The surface in question lies on a PilZ domain-containing protein from Myxococcia. It combines short strands bearing aromatic and aliphatic side chains with polar loops and parts of nearby helices, and the binder covering it is a nanobody of 124 residues.

Here is the target: MPIRKEKWTLLQVPVTLEASRATHRLASIFVSPGGVFVPGSLVLEAGQPVVVRFAVDGRAIVAHTEVRRALSLDEAAARGVDPSTAGVELRLVRMEGDGSQVLAEHIRKVIMESGGPDG

And here is the starting nanobody: QVQLVESVGGLVQPGDSLRLSCAASGPTLRNYAFAWFRQVPGKEREFVSHIIGEDFEGYADSVEGRFTISRDSAKRTVYLQMNTLAPEDTAAYYCAAKNVSIFDFDTFFRSSSWGQGTLVTVSS

Folding the sequences together gives this model.
Amino acid sequence: MPIRKEKWTLLQVPVTLEASRATHRLASIFVSPGGVFVPGSLVLEAGQPVVVRFAVDGRAIVAHTEVRRALSLDEAAARGVDPSTAGVELRLVRMEGDGSQVLAEHIRKVIMESGGPDG
Amino acid sequence: QVQLVESVGGLVQPGDSLRLSCAASGPTLRNYAFAWFRQVPGKEREFVSHIIGEDFEGYADSVEGRFTISRDSAKRTVYLQMNTLAPEDTAAYYCAAKNVSIFDFDTFFRSSSWGQGTLVTVSS
């Protein structure tokens, strides 16, 4: 299995990924307590450090991560796995300040608002 | 749950363009991902393209550079712009939708809502 078995929460906010050779700007990411997932074809190498910046409820989050896994759409198709699993998984190394608490509160709020899926 | 209705497909010539649309009804679509699949009779359904949120578009190799997926949230519609059509693109095209507010990687798009399909024929 190329992707970790955990549930991800969609976060639709401006996000900056600062990798060693490039900065990538996104309008959304997926987050979990242990990491960040970016769907698509972003090219990053396993083990590469990435700083992820975004805001939640007006609170700045700076997450220091490293690339755990990258899977292209072609690789997903060749393996017969769900194409939505294609992307880059970033493992959380540390959060600046109280970022972990801020993010955990947001994730809990999204889960409570979902109340189980609406449909 | 979401109900999906694809536009009428068509018969076109090689090199032509065609735009498919998929109208979505039901609950809010804010946290939905959409995809297009296609199927040639006697073959397995094939992934064509998806759009997750506002940013994350993906394409099968066979269509990348020729097809573009987009969404218009105000019209609750997902589009597939198909340019430079070839006979190999002849298929029934299906749109699919999946709620991704809490995304679970152990599911496949086939557990999502599906349209009825629309036929696109590119003459040879």
């Amino acid at each position: 299995m190329p992707i970790r078995k955990e549930k991800w929460t969609l976060l639709q906010v401006p996000v900056t990924l600062e990798a060693s050779r490039a900065t990538h700007r996104l309008a959304s990411i997926f987050v979990s307590p242990g990491g960040v997932f970016v769907p698509g074809s972003l090219v990053l190498e396993a083990g590469q450090p990435v700083v992820v910046r975004f805001a939640v409820d007006g609170r700045a989050i700076v997450a220091h991560t490293e690339v755990r896994r990258a899977l292209s759409l072609d690789e997903a198709a060749a393996r017969g796995v769900d194409p939505s699993t294609a992307g880059v998984e970033l493992r959380l190394v540390r959060m600046e300040g109280d970022g972990s608490q801020v993010l955990a509160e947001h994730i809990r709020k999204v889960i409570m608002e979902s109340g189980g899926p609406d449909g | 749950q979401v109900q999906l209705v694809e536009s009428v497909g068509g018969l076109v010539q090689p090199g032509d363009s065609l735009r498919l649309s998929c109208a979505a009804s039901g609950p809010t679509l804010r946290n939905y991902a959409f995809a297009w699949f296609r199927q040639v009779p006697g073959k397995e359904r094939e992934f064509v393209s998806h759009i997750i949120g506002e940013d994350f578009e993906g394409y099968a190799d066979s269509v990348e550079g020729r097809f573009t997926i987009s969404r218009d949230s105000a019209k609750r519609t997902v589009y597939l712009q198909m340019n430079t059509l070839a006979p190999e693109d002849t298929a029934a095209y299906y749109c699919a939708a999946k709620n991704v507010s809490i995304f679970d990687f152990d599911t496949f798009f086939r557990s999502s809502s599906w349209g009825q399909g629309t036929l696109v024929t590119v003459s040879s």

Every structure and change in binding that follows comes from a model's prediction, with no experimental observation behind it. We number sequentially along each chain, without an antibody numbering scheme. Substitutions are always in the binder, and each candidate is compared with the parent, the best design so far.

We begin in CDR3 with F105M, which is predicted to perform on par with the parent. The starting design cannot be placed reliably on the target, so we have no old contacts to compare. The methionine lies against target W8, F37 and T85, a reasonable home for a nonpolar side chain, but phenylalanine stays.

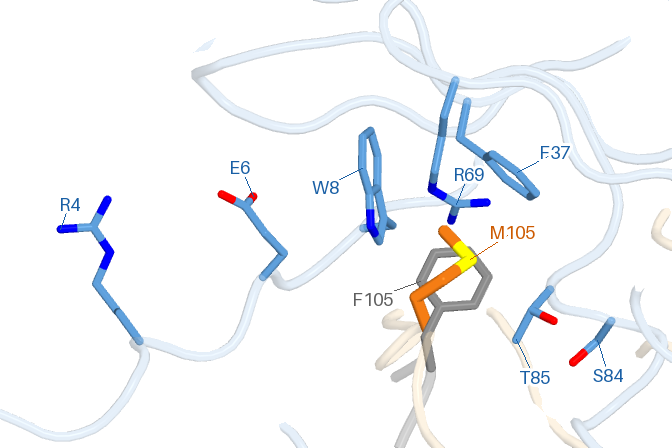
F105M is shown near target W8, F37 and T85, with the old side chain gray, the new one orange and target residues blue. Throughout, dashed lines are the polar contacts of just the one model drawn; the description keeps to bonds found in a majority of the models.

N31T, in CDR1, is predicted to make the nanobody bind far better. The model now settles on a pose, with T31 resting against target L10. Threonine's methyl group plausibly suits that leucine, though one small contact hardly explains so large a change. This becomes the parent.

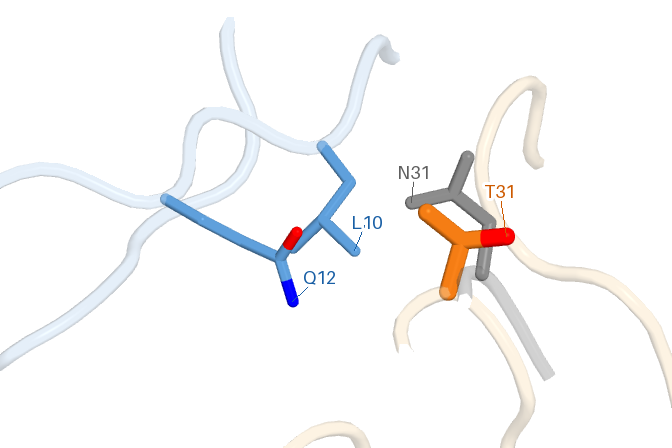
N31T is shown with target L10 and Q12.

Against the target, F105L performs worse than the parent in the prediction. The phenylalanine touches target R4, W8, F37, S84 and T85, while leucine keeps W8, F37 and T85 but loses R4 and S84. A broad ring probably covers this partly aromatic patch more fully, so we keep it.

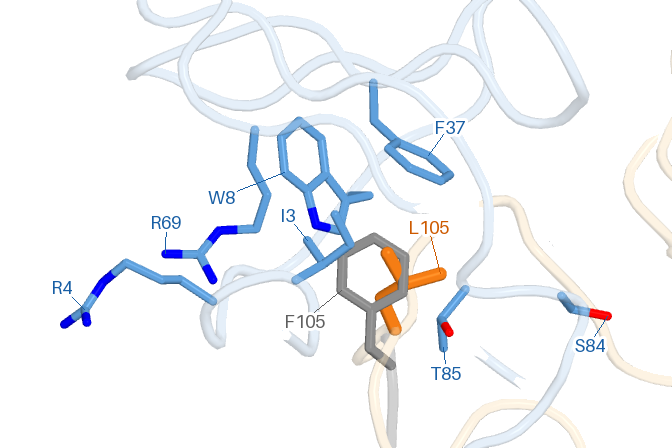
F105L is shown with target R4, W8, F37, S84 and T85.

For D55N, in CDR2, the model gives severely impaired binding. The aspartate hydrogen-bonds to the backbone of target A27 and S28, and to the S28 side chain. Asparagine merely leans on A27, and CDR3 contacts shift as well. In this parent, the carboxylate seems to be an acceptor that a neutral amide cannot replace.

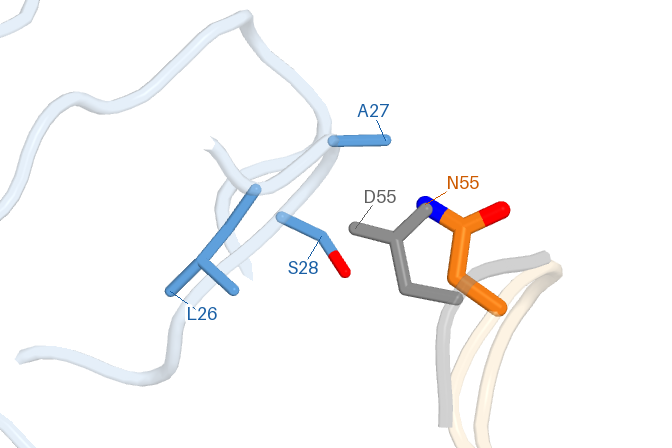
D55N is shown with target L26, A27 and S28.

R30S/T31N/T107P is expected to bind much less strongly than the parent, and no reliable pose remains. It removes an arginine that hydrogen-bonds to target Q12, undoes the threonine beside target L10, and puts proline at a CDR3 position that only grazes target D82. We cannot separate their effects.

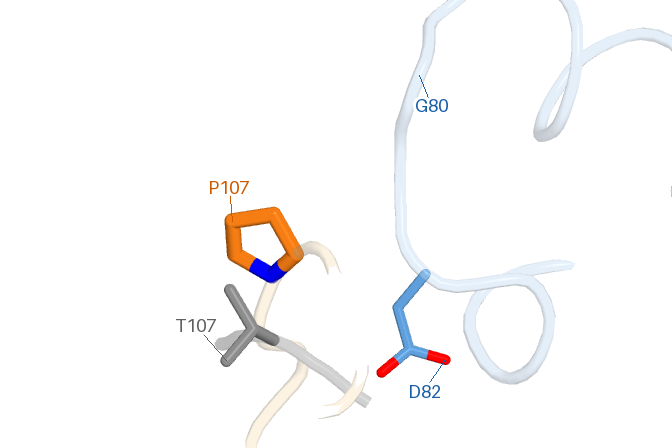
T107P is shown with target G80 and D82.

F56S/I102V/T107P is predicted to perform far worse than the parent, again without a settled pose. In the parent, binder F56 covers target S28, V38 and P39, and binder I102 meets target K7, V110 and I111. Both side chains shrink, which could cost nonpolar burial, but the proline, shared with the previous candidate, may also be responsible.

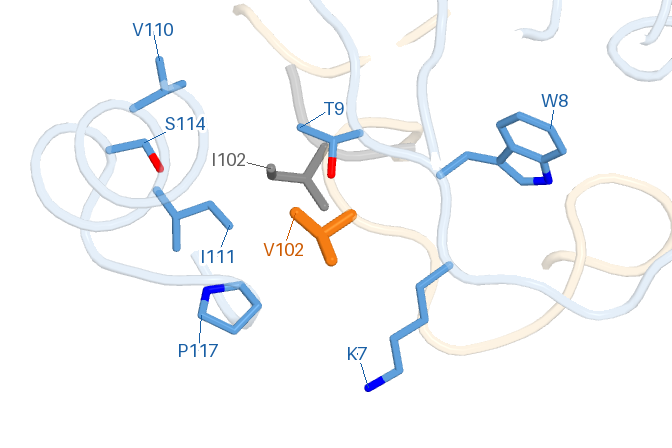
I102V is shown with target K7, V110 and I111.

S112Y, in CDR3, makes the nanobody bind better, according to the model. Serine has no lasting contact, whereas tyrosine is long enough to lie against target D82 and hydrogen-bond to it. Binder K98 also gains a salt bridge to D82 and a hydrogen bond to target S84, while binder F108 lets go of D82. The gain probably reflects this rearranged polar network, and we carry Y112 forward.

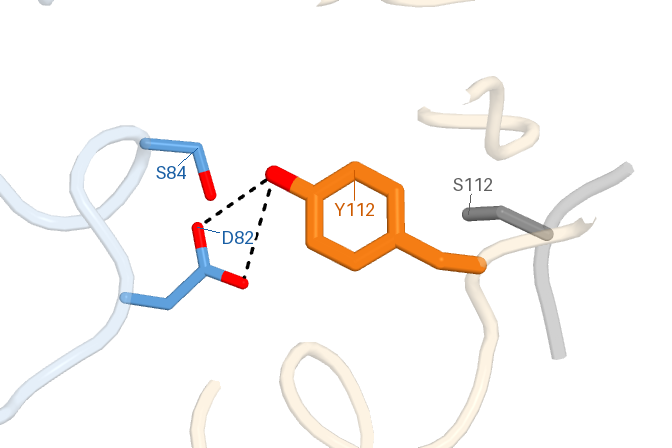
S112Y is shown with target D82 and S84.

Back in CDR2, I52Q falls far below the parent in predicted performance. Isoleucine fits among target F30, P39 and S84, and glutamine retains only F30. Nearby, binder H50 loses target P83 and binder D55 loses its hydrogen bond to target S28. A polar amide appears poorly suited to this largely nonpolar recess.

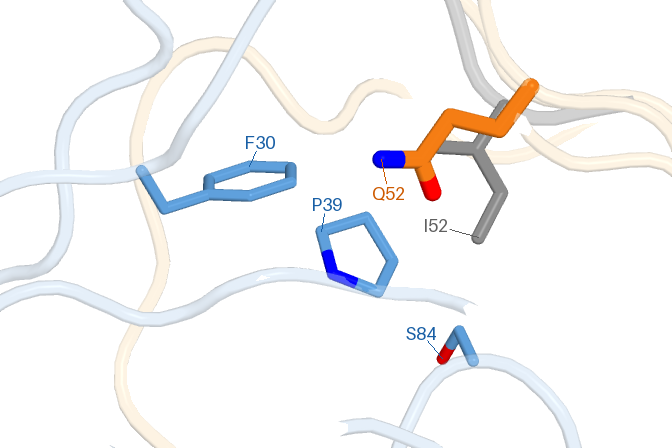
I52Q is shown with target F30, P39 and S84.

For E54L, the computed binding is essentially unaltered. The glutamate only brushes target Q12, and leucine finds no steady partner. With so little to lose or gain, an even outcome makes sense, and the parent stays.

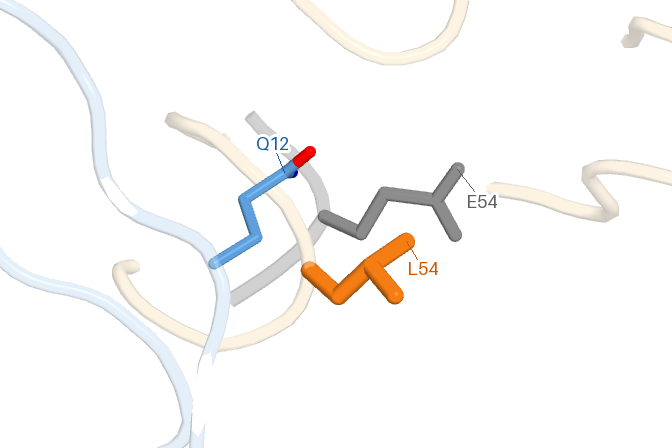
E54L is shown with target Q12.

D55W/D106S/F108L is predicted to bind much less strongly than the parent. Tryptophan spreads over target Q12, A27 and S28 but gives up the aspartate's hydrogen bond to S28. Serine forfeits a salt bridge to target K5, and leucine loses the phenylalanine's contact with target S84. Binder R30 also loses its backbone hydrogen bond to Q12. Any of these losses could contribute.

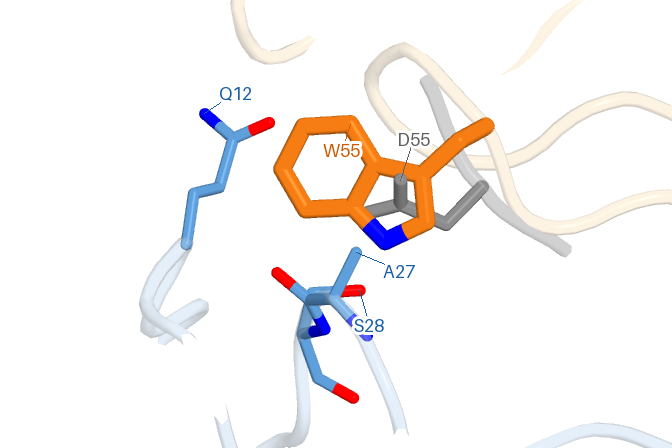
D55W is shown with target Q12, A27 and S28.

V100N, in CDR3, is expected to perform far worse than the parent. Both side chains touch target F30, but asparagine brings a polar group to an aromatic face, presumably a poor exchange for valine. Elsewhere, binder T31 parts from target L10, and binder D104 loses its salt bridge to target K7.

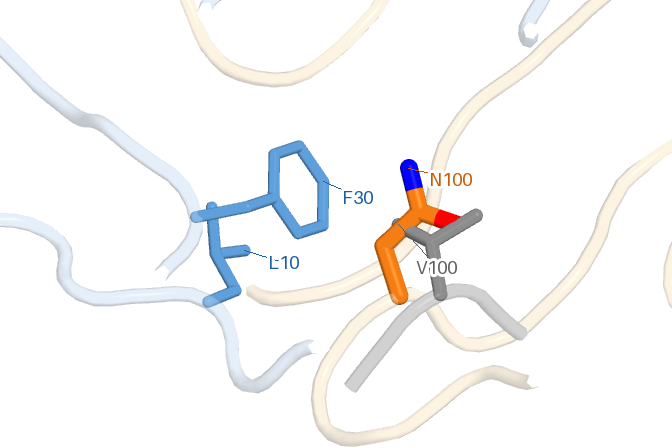
V100N is shown with target L10 and F30.

I52Y makes predicted binding far worse. Where isoleucine nestles among target F30, P39 and S84, tyrosine leaves the model unable to place the nanobody with confidence. The ring may simply be too large for the space, though we have no dependable structure to confirm that.

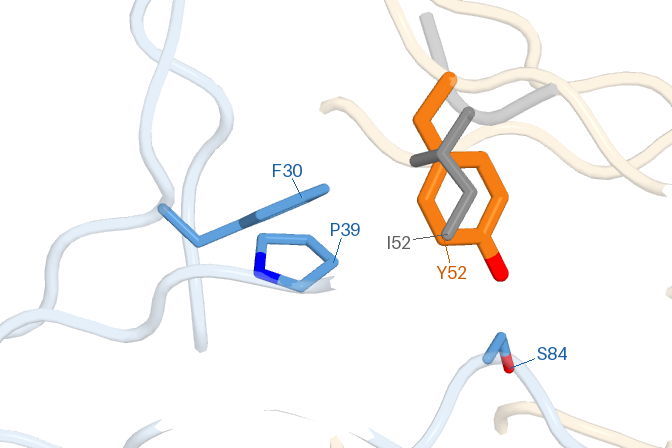
I52Y is shown with target F30, P39 and S84.

G53P/S101K/F103M performs better than the parent in the model. Where glycine has no steady contact, proline touches target L10 and makes a backbone hydrogen bond to target S28. Lysine keeps the backbone pairing with L10 and adds contact with target V110. Methionine keeps the backbone pairing with target W8 and the contact with target F30, trading side-chain contact with W8 for target F37.

Binder E54 now hydrogen-bonds to target Q12, while binder D55 releases target A27 and S28, so those aspartate contacts are dispensable in this setting. Added packing around a preserved backbone pairing may explain the gain, and all three substitutions go forward together.

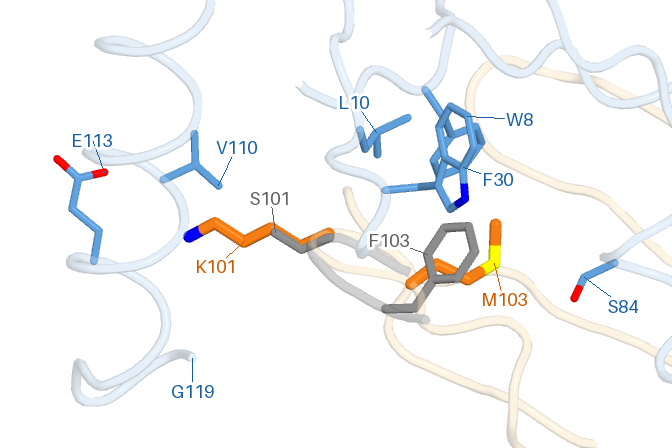
F103M and S101K are shown with target W8, L10, F30 and V110.

For T31N/E54R/E57I/M103F, the model reports about the same binding. Asparagine still touches target L10 and hydrogen-bonds to target Q12, as binder R30 loses a hydrogen bond there. Arginine reproduces the glutamate's contacts with target Q12, A27 and S28, and position 57 stays unengaged. Phenylalanine trades target F37 back for W8. We keep the parent, noting that threonine at 31 is not essential in this combination.

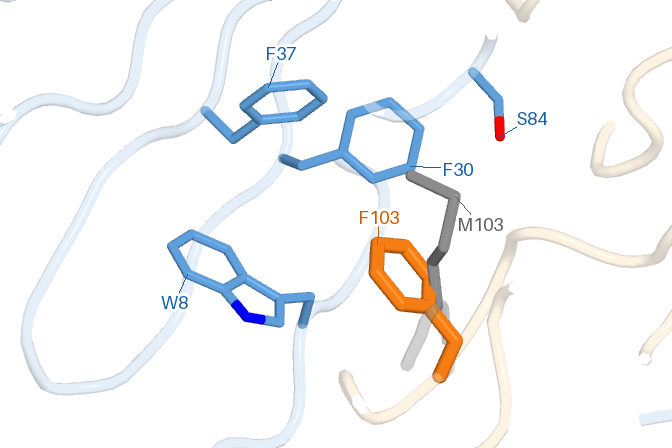
M103F is shown with target W8, F30 and F37.

E54G/D106G/T107E/F108N is predicted to bind more strongly than the parent. Asparagine keeps the phenylalanine's contact with target V81 and hydrogen-bonds to the backbone of target D82, a natural role for an amide beside a loop. The other changes offer little directly: G54 gives up hydrogen bonds to target Q12 and S28, G106 only skims target K5, and E107 has no steady partner. Binder D104 also loses its salt bridge to target K7. The contacts do not fully explain the gain, and we adopt the set without crediting any one member.

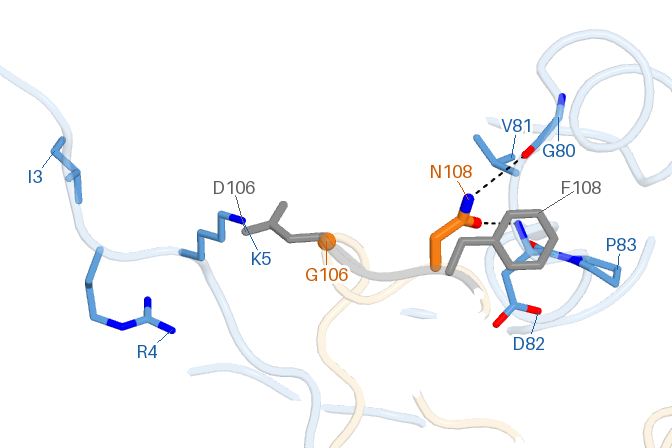
F108N and D106G are shown with target K5, V81 and D82.

I52N is predicted to perform far worse than the parent. Asparagine loses target F30 and hardly reaches target P39 and S84. Binder F56 also loses target S28 and V38, and binder M103 loses target F37. As with glutamine, a polar replacement seems to loosen the surrounding packing.

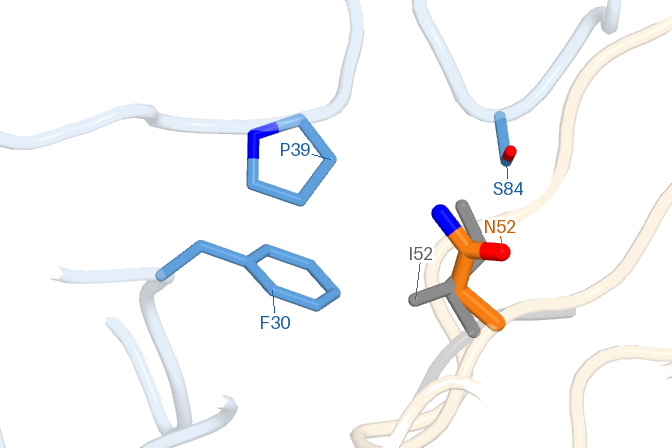
I52N is shown with target F30, P39 and S84.

T31F leaves the nanobody's predicted binding about where it is. Threonine sits against target L10, while the much larger ring makes only glancing contact with L10 and target Q12. The extra bulk apparently buys nothing, and T31 stays.

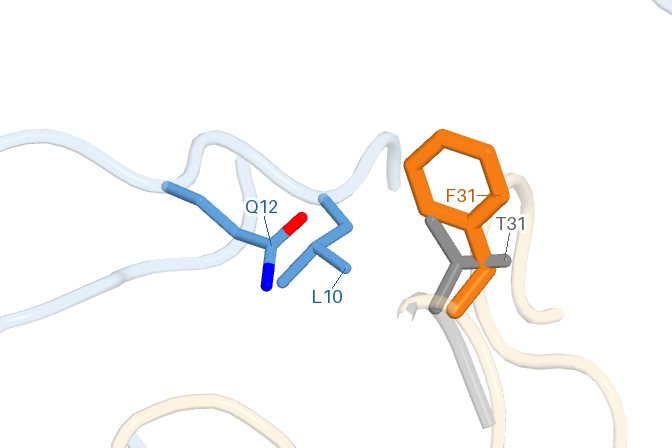
T31F is shown with target L10 and Q12.

I52M/K98G/M103I does far worse than the parent in the prediction. Methionine retains target F30 and P39 but loses S84. Glycine removes the lysine's salt bridge to target D82 and its hydrogen bond to S84. Isoleucine preserves the backbone pairing with target W8 but loses target F37, and binder N108 loses its bond to the D82 backbone. The weakened network at D82 is a plausible cause, though it is not isolated here.

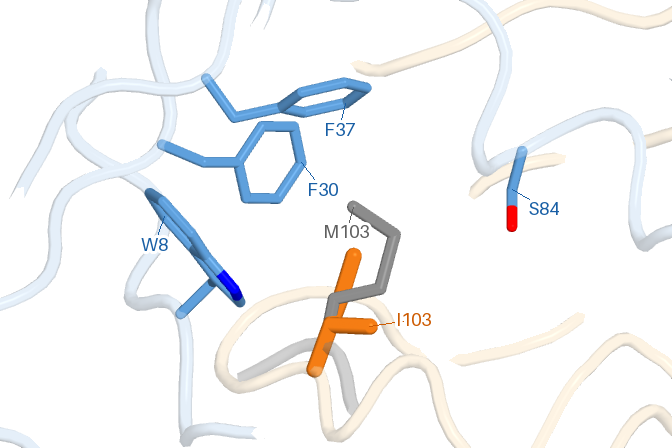
M103I is shown with target W8, F30 and F37.

The best design overall is therefore the one carrying N31T/G53P/E54G/S101K/F103M/D106G/T107E/F108N/S112Y. It is predicted to bind far better than the start, and its interface is modelled with confidence.

Here is its sequence: QVQLVESVGGLVQPGDSLRLSCAASGPTLRTYAFAWFRQVPGKEREFVSHIIPGDFEGYADSVEGRFTISRDSAKRTVYLQMNTLAPEDTAAYYCAAKNVKIMDFGENFRSYSWGQGTLVTVSS

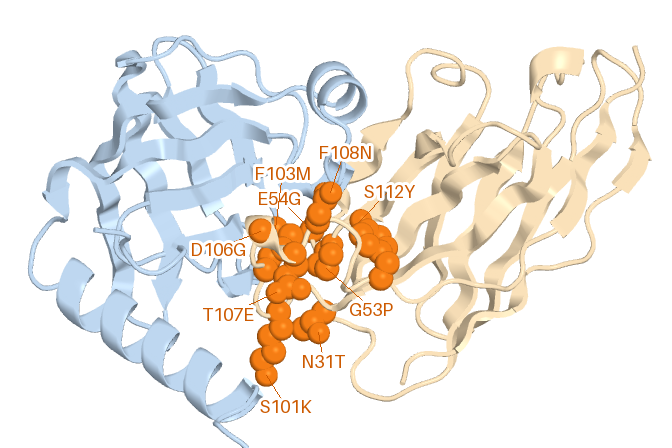
The final complex is shown with the target pale blue, the binder pale orange and side chains that differ from the start as orange spheres.

So what does this target want? The predictions favor a nonpolar center around target F30, F37 and P39. The clearest evidence is for isoleucine at binder position 52 and valine at 100, with phenylalanine preferred over leucine at 105. Binder F56 and I102 extend the packing, though neither is tested alone. Along the target's W8 to L10 strand, binder positions 101 and 103 pair through their backbones, with lysine's long side chain reaching target V110 and either methionine or phenylalanine covering target F30.

Around target D82, the predictions favor polar partners: tyrosine at binder position 112, accompanied by lysine at 98 and asparagine at 108. Binder framework residues F37, F47 and H50 meanwhile lie against target P83. Positions 31 and 54 look more forgiving once the pose is established, although threonine at 31 is what first establishes it.

What the predictions disfavor is an amide at binder position 52 or 100, a bulky tyrosine at 52, and removing the aspartate at 55 while it still hydrogen-bonds to target S28. Proline at 107 also deserves caution, since both combinations containing it lose their modelled pose.